Q: The target is a helix-turn-helix transcriptional regulator from Bacillaceae.

Target sequence: MECYVNTWIDKRGYKKKWLADQLGVSDNVFSRWVNGRSIPSLENALRLAAILECRVEDLWKLSK

Starting nanobody, numbered sequentially along the chain: QVQLAESGGGLVQAGGSLRLSCAASGRTDNIFVMGWFRQAPGKERDFVAGIGVDTGTTYYADSVKGRFTITRDNYKNTLYLQMDSLKPEDTAVYYCKGVLYYPEEVSTAIVWGQGTLVTVSS

Predicted complex (target, then binder):
Amino acid sequence: MECYVNTWIDKRGYKKKWLADQLGVSDNVFSRWVNGRSIPSLENALRLAAILECRVEDLWKLSK
Amino acid sequence: QVQLAESGGGLVQAGGSLRLSCAASGRTDNIFVMGWFRQAPGKERDFVAGIGVDTGTTYYADSVKGRFTITRDNYKNTLYLQMDSLKPEDTAVYYCKGVLYYPEEVSTAIVWGQGTLVTVSS
């Protein structure tokens, strides 16, 4: 599983801490998603993708 | 269904101020994030400022921090952008964005306004 959340955050100009707040998760939980140590719930993946204006599959891709 | 309508754009001298408004109508209960974006000619639409509807927390692009203030009137369902110390670089069409989440359907939607032009002359 490859994670592209950082790429999209930078492209859209958001801050991780603010995004985590909107999703109702801690900075540590959000950081674990970004670092590939965990995967968000489907609900939070959809909400994050909506904020970032992309698809969930743009943020998390199966390994090559 | 949610609709967003921006107003308040116009022509202003550098150093001046404008206040943009974005009225939200329809089923606004499912909006959880709102924001302002802008698009200068020949450029992509860039983030300006965001606000969490439930959290009240704000975030600003570095280029506008300290000069722009985003607020929301929950009673009127209206988003505002107070723009102070305007620069020619701020010239763009400004768009209001709403991000919705429908928990019963586990679905999302994005709504954009039609935009309001801000021109800052030197």

A: All structures and binding effects discussed here are computed predictions, not measurements.

Q: What does p.Phe32Met/p.Thr58Tyr do to the binder?

A: Predicted affinity falls, so the starting design stays. Phe32, in the binder's CDR1 loop, rests against target Arg47 and Ile51, while Thr58 in CDR2 only grazes target Trp18. The variant cannot be placed reliably, so its contacts are unknown. Losing the aromatic ring may matter, but the two replacements are not separated.

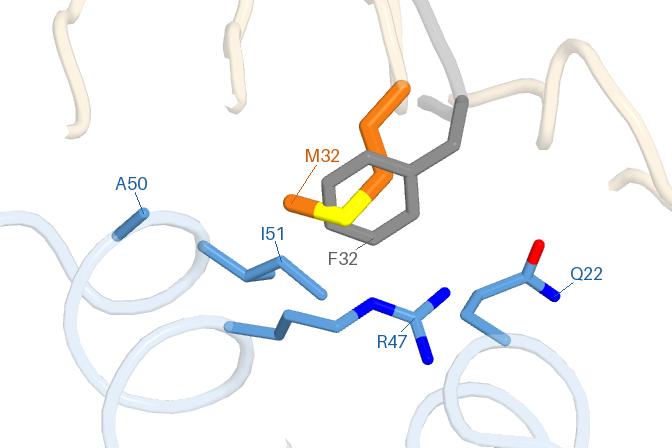
The p.Phe32Met site, with the old side chain gray, the new one orange, and target Gln22, Arg47, Ala50 and Ile51 blue. Throughout, dashed lines are the polar contacts of just the one model drawn; a bond that most other predictions lack is treated as absent in the text.

Q: What about p.Lys97Leu, in CDR3?

A: It is far inferior by the score. Lys97 forms a salt bridge with target Glu53 and a hydrogen bond to the backbone of target Ile51. Leucine's side chain can make neither, which plausibly explains the loss, though no dependable model of the variant confirms it.

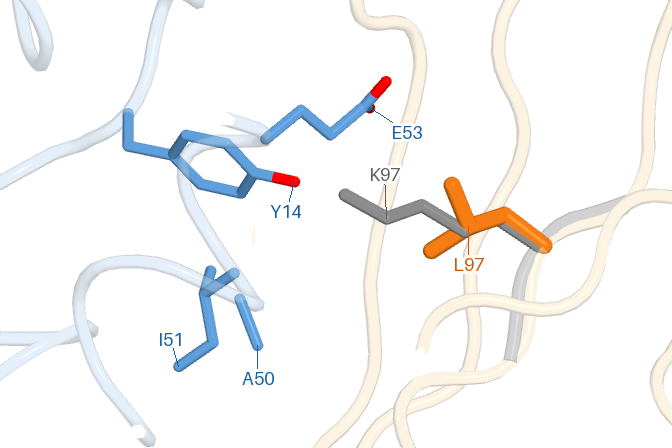
The p.Lys97Leu variant laid onto the earlier pose, beside target Tyr14, Ile51 and Glu53.

Q: And p.Gly52Ser, in CDR2?

A: Predicted affinity falls. Gly52 lies just within reach of target Trp18 and Gln22. Serine's placement is uncertain; perhaps there is little room for a side chain, or the loop needs glycine's flexibility.

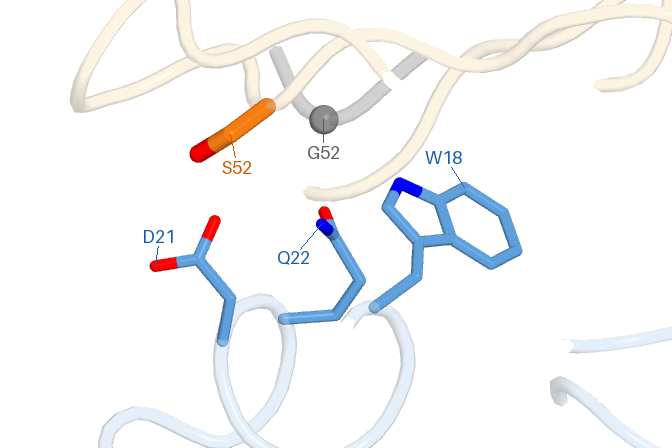
The p.Gly52Ser site with target Trp18, Asp21 and Gln22.

Q: How does p.Ile51Leu/p.Lys97Val fare?

A: There is a large fall in predicted affinity. The binder's own Ile51, in CDR2, has only marginal contact with target Trp18. No reliable complex emerges, but valine cannot keep the salt bridge to target Glu53. That may be the cause, although an effect of the leucine cannot be excluded.

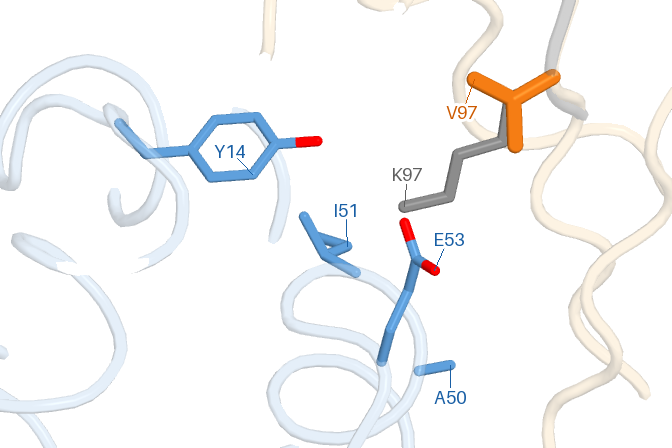
The p.Lys97Val replacement overlaid on the earlier pose, near target Ala50, Ile51 and Glu53.

Q: What happens with p.Val33Ile/p.Tyr59Trp?

A: By the score, this variant is far inferior. Val33 in CDR1 sits among target Trp18, Gln22 and Ile51, and Tyr59 in CDR2 lies against target Tyr14, Lys15 and Trp18. Both replacements add bulk where the surfaces already meet. Crowding at either is possible, but the new arrangement is unresolved.

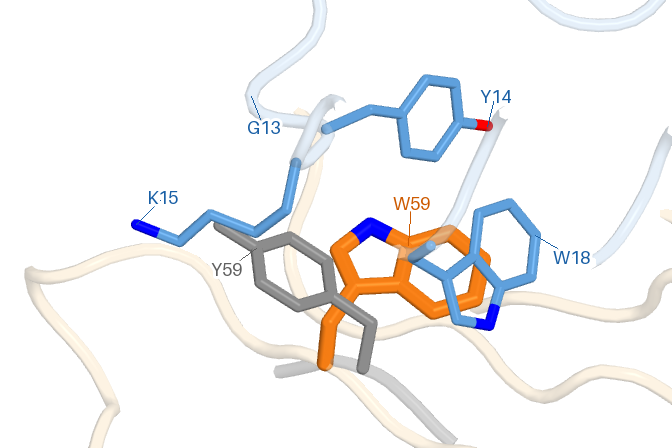
A view of p.Tyr59Trp with target Tyr14, Lys15 and Trp18.

Q: What about p.Thr55Pro/p.Thr58Gln, both in CDR2?

A: Predicted affinity falls. Thr55 hydrogen-bonds to target Gln22, whereas proline, lacking a hydroxyl, merely brushes that residue and target Asp21. Gln58 stays as peripheral to target Trp18 as threonine. Binder Thr57 also loses its bond to Gln22, and binder Lys65 approaches the like charge of target Lys15. Both lost bonds and repulsion may contribute.

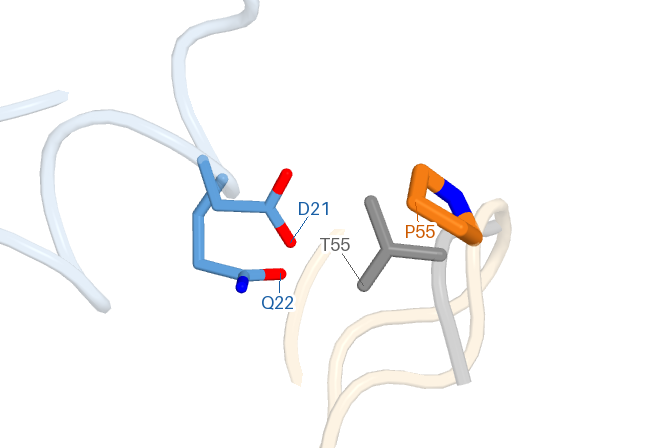
The p.Thr55Pro site beside target Asp21 and Gln22.

Q: What comes of p.Gly50Asp/p.Lys97Asn?

A: Predicted affinity falls sharply. Gly50 in CDR2 scarcely reaches target Trp18, and aspartate would bring a charge near that ring. Asparagine, meanwhile, removes the charge that pairs with target Glu53. Either could hurt, and the modelled complex is too uncertain to decide.

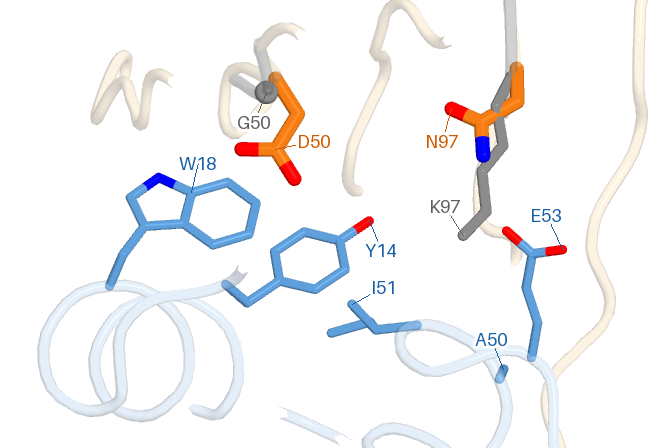
The p.Gly50Asp/p.Lys97Asn variant laid onto the earlier pose, with target Tyr14, Trp18, Ile51 and Glu53.

Q: And p.Thr108Ile, in CDR3?

A: It is far inferior by the score. Thr108 nestles against Leu46 and Ala50 on a target helix. Isoleucine might seem suited to those nonpolar neighbours, yet it yields no trustworthy placement. Its extra size could be responsible, but the contacts do not settle this.

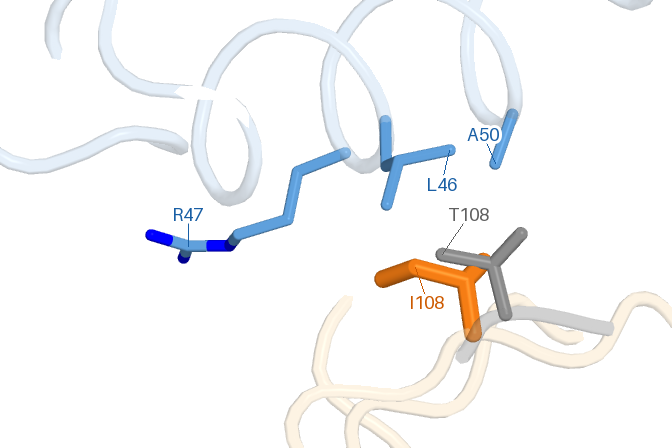
A close-up of p.Thr108Ile with target Leu46, Arg47 and Ala50.

Q: What does p.Phe32Asp do?

A: It brings a steep fall in predicted affinity. Aspartate could in principle pair with target Arg47, but no credible model supports that. It gives up the broad surface that phenylalanine presents to target Arg47 and Ile51, suggesting that this site values packing over an opposite charge.

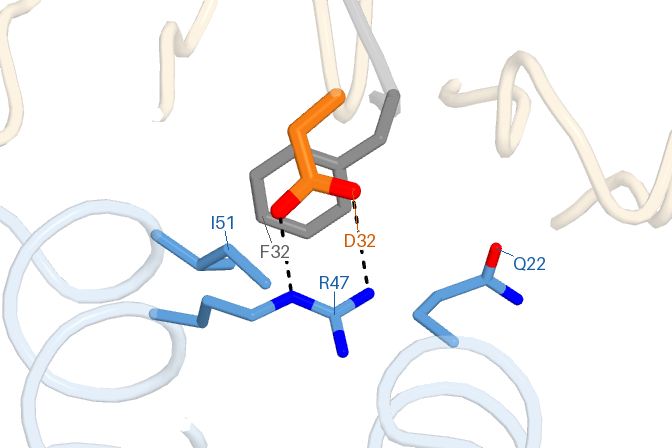
The p.Phe32Asp site with target Gln22, Arg47 and Ile51.

Q: How about p.Tyr101Lys, in CDR3?

A: The variant is inferior by the score. Tyr101 lies across target Glu43 and Arg47. Lysine's contacts cannot be assigned; it might attract the glutamate, but it could also repel the arginine, and it lacks the flat ring.

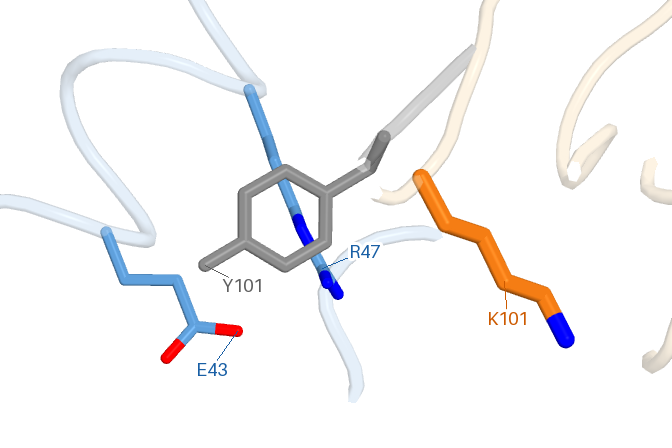
A view of p.Tyr101Lys beside target Glu43 and Arg47.

Q: What is the effect of p.Val99Met/p.Val106Leu, in the same loop?

A: Predicted affinity falls. Val99 fits against target Ala50 and Ile51, while Val106 only skims target Leu46. Both replacements stay nonpolar but are longer, so they may hold CDR3 away from the target helix. That remains a guess, because the variant has no dependable bound structure and neither replacement appears alone.

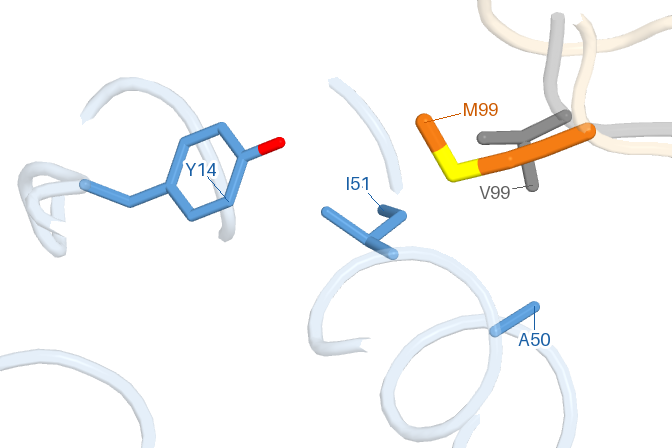
The p.Val99Met site with target Tyr14, Ala50 and Ile51.

Q: And p.Tyr101Arg?

A: This is inferior by the score, leaving the starting nanobody as the best design so far. Tyrosine's ring covers target Glu43 and Arg47, but where the new arginine would lie is unclear. Both positive residues fare worse than tyrosine here, which suggests that a neutral aromatic better suits this patch of mixed charge.

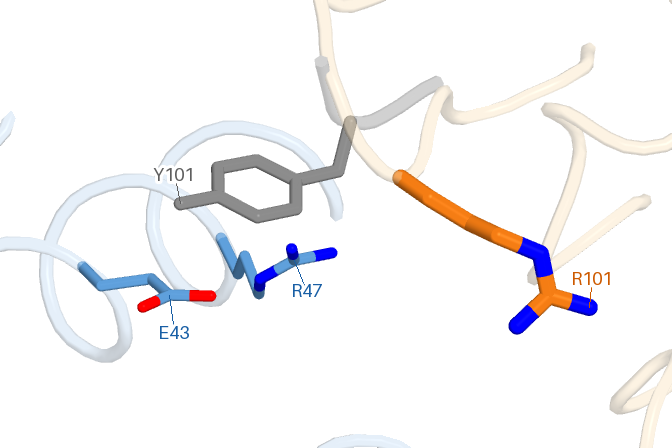
A close-up of p.Tyr101Arg with target Glu43 and Arg47.

Q: How does p.Gly50Leu/p.Tyr59Phe fare?

A: Predicted affinity rises sharply, and this becomes the best design so far, with both replacements carried forward. Where Gly50 hardly meets target Trp18, leucine settles against both that ring and target Tyr14. Phe59 drops tyrosine's hydroxyl but keeps its contacts with target Tyr14, Lys15 and Trp18. Filling a gap beside two aromatic rings with a nonpolar side chain is a plausible source of the gain, though the share of each replacement is unknown. Elsewhere, binder Lys97 loses its hydrogen bond to the backbone of target Ile51, so that bond appears dispensable in this design.

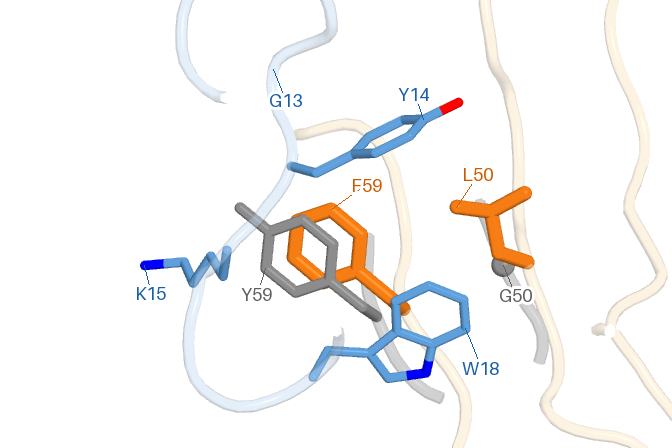
The p.Gly50Leu/p.Tyr59Phe sites with target Gly13, Tyr14, Lys15 and Trp18.

Q: What does p.Val33Thr/p.Thr108Ala do to that design?

A: The result is inferior by the score, so neither replacement is kept. Thr33 still touches target Trp18 and now hydrogen-bonds to target Gln22, but it gives up valine's contact with target Ile51. Ala108 retains target Leu46 and loses target Ala50. There are shifts nearby too: binder Thr55 moves its hydrogen bond from target Gln22 to target Asp21 and leans against the latter, and framework Phe47 of the binder gains contact with target Gly13. The new interactions apparently do not make up for thinner packing against target Ala50 and Ile51.

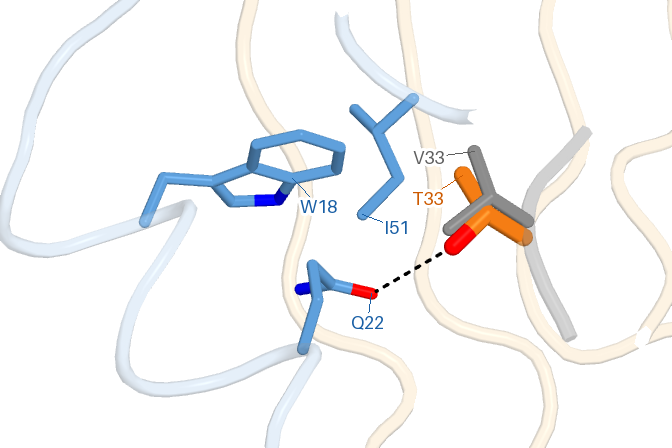
A view of p.Val33Thr with target Trp18, Gln22 and Ile51.

Q: What about p.Thr57Val, in CDR2?

A: Predicted affinity is essentially unchanged, and threonine stays. Thr57 has a backbone hydrogen bond to target Trp18 and another hydrogen bond to target Gln22. Valine, similar in shape but with a methyl in place of the hydroxyl, keeps the first, loses the second and adds packing against Trp18. The polar loss and nonpolar gain may roughly cancel.

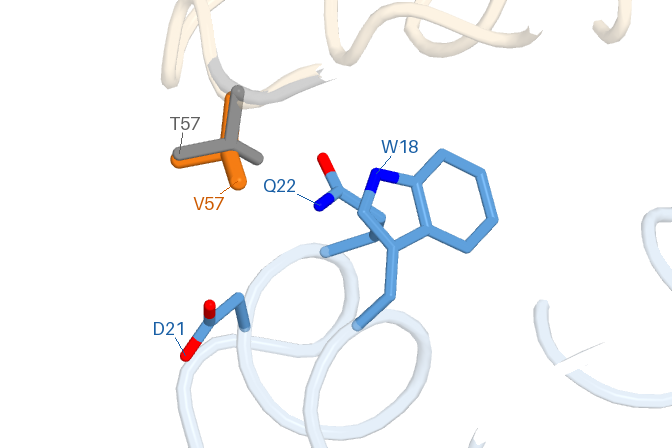
The p.Thr57Val site beside target Trp18, Asp21 and Gln22.

Q: What happens with p.Phe59Leu?

A: It is superior by the score and becomes the best design so far. Leucine meets the same target residues as phenylalanine, namely Tyr14, Lys15 and Trp18, so the contacts alone do not explain the gain. A smaller nonpolar side chain may fit more comfortably on a surface now shared with binder Leu50. An aromatic ring seems unnecessary at this position.

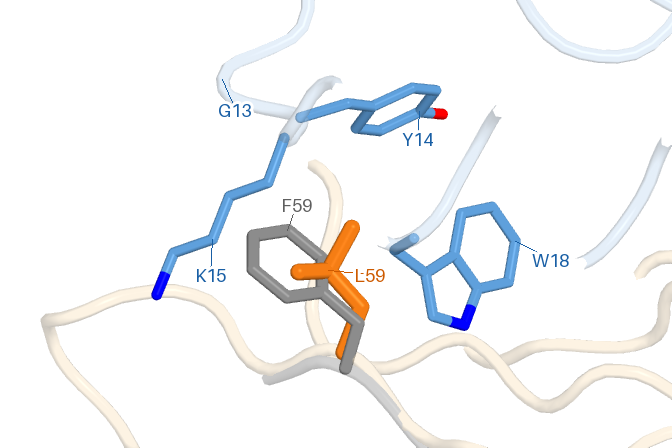
A close-up of p.Phe59Leu with target Gly13, Tyr14, Lys15 and Trp18.

Q: And p.Leu59Met?

A: The two designs are about level by the score, so leucine is retained. Methionine lies against target Tyr14, Lys15 and Trp18 just as leucine does. The site appears to accept a medium-sized nonpolar side chain whether or not it is branched.

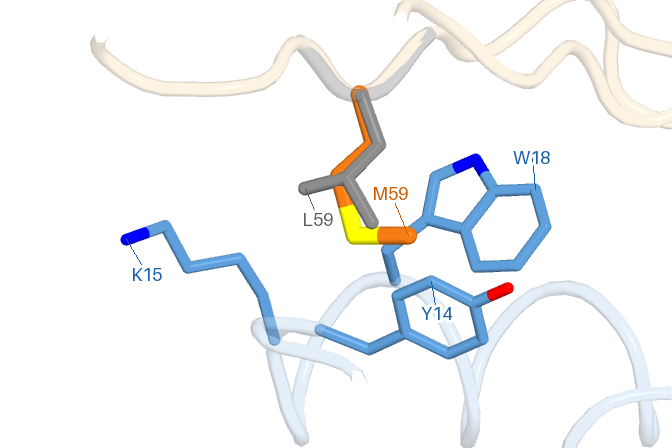
The p.Leu59Met site with target Tyr14, Lys15 and Trp18.

Q: What comes of p.Ile110Val, in CDR3?

A: Predicted affinity holds about steady, and isoleucine stays. In the best design so far, Ile110 makes only glancing contact with target Ala50, and valine is similarly loose beside target Ala50 and Glu53. Trimming one carbon probably matters little at this edge of the interface.

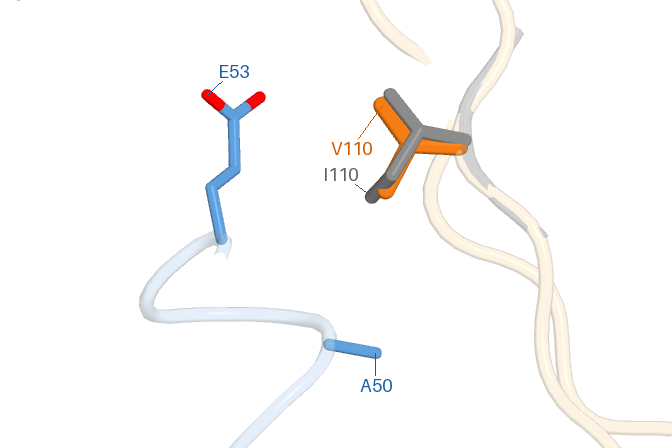
A view of p.Ile110Val beside target Ala50 and Glu53.

Q: Which design is best overall?

A: It is the starting nanobody with p.Gly50Leu/p.Tyr59Leu. It is far superior to the start by the score, and its interface is predicted with confidence.

Final sequence: QVQLAESGGGLVQAGGSLRLSCAASGRTDNIFVMGWFRQAPGKERDFVALIGVDTGTTLYADSVKGRFTITRDNYKNTLYLQMDSLKPEDTAVYYCKGVLYYPEEVSTAIVWGQGTLVTVSS

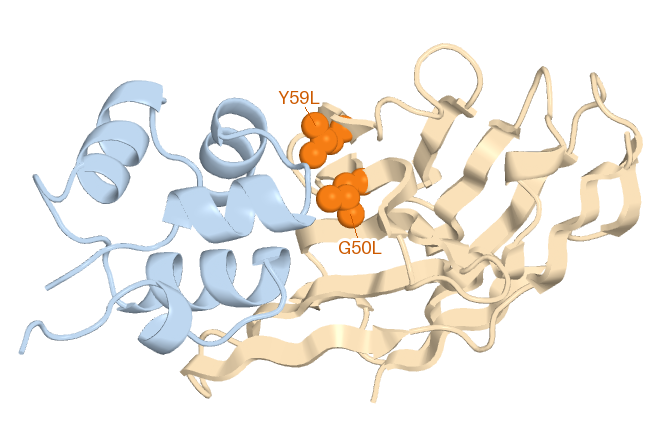
The whole final complex, with the target pale blue, the binder pale orange and the side chains of p.Gly50Leu/p.Tyr59Leu as orange spheres.

Q: What does this target want from a binder?

A: The predictions favor medium-sized nonpolar side chains against target Tyr14 and Trp18: leucine at binder position 50 and leucine or methionine at 59, with framework Phe47 also resting on Tyr14. They favor keeping binder Lys97 opposite target Glu53, since every variant without it, alone or paired with another replacement, is far inferior by the score.

Along the target helix from Leu42 to Ile51, the preferred binder has aromatic rings at Phe32 and Tyr101, both meeting target Arg47, and compact side chains at Val33, Val99, Val106 and Thr108. Binder Thr55 and Thr57 supply hydrogen bonds to target Gln22, although valine serves about as well at 57.

The predictions disfavor aspartate at binder position 32, a positive charge at 101, serine in place of Gly52 and isoleucine at 108. Extra bulk at 33, 99 or 106, aspartate at 50, proline at 55 and tryptophan at 59 also look unpromising, though that evidence comes only from paired replacements.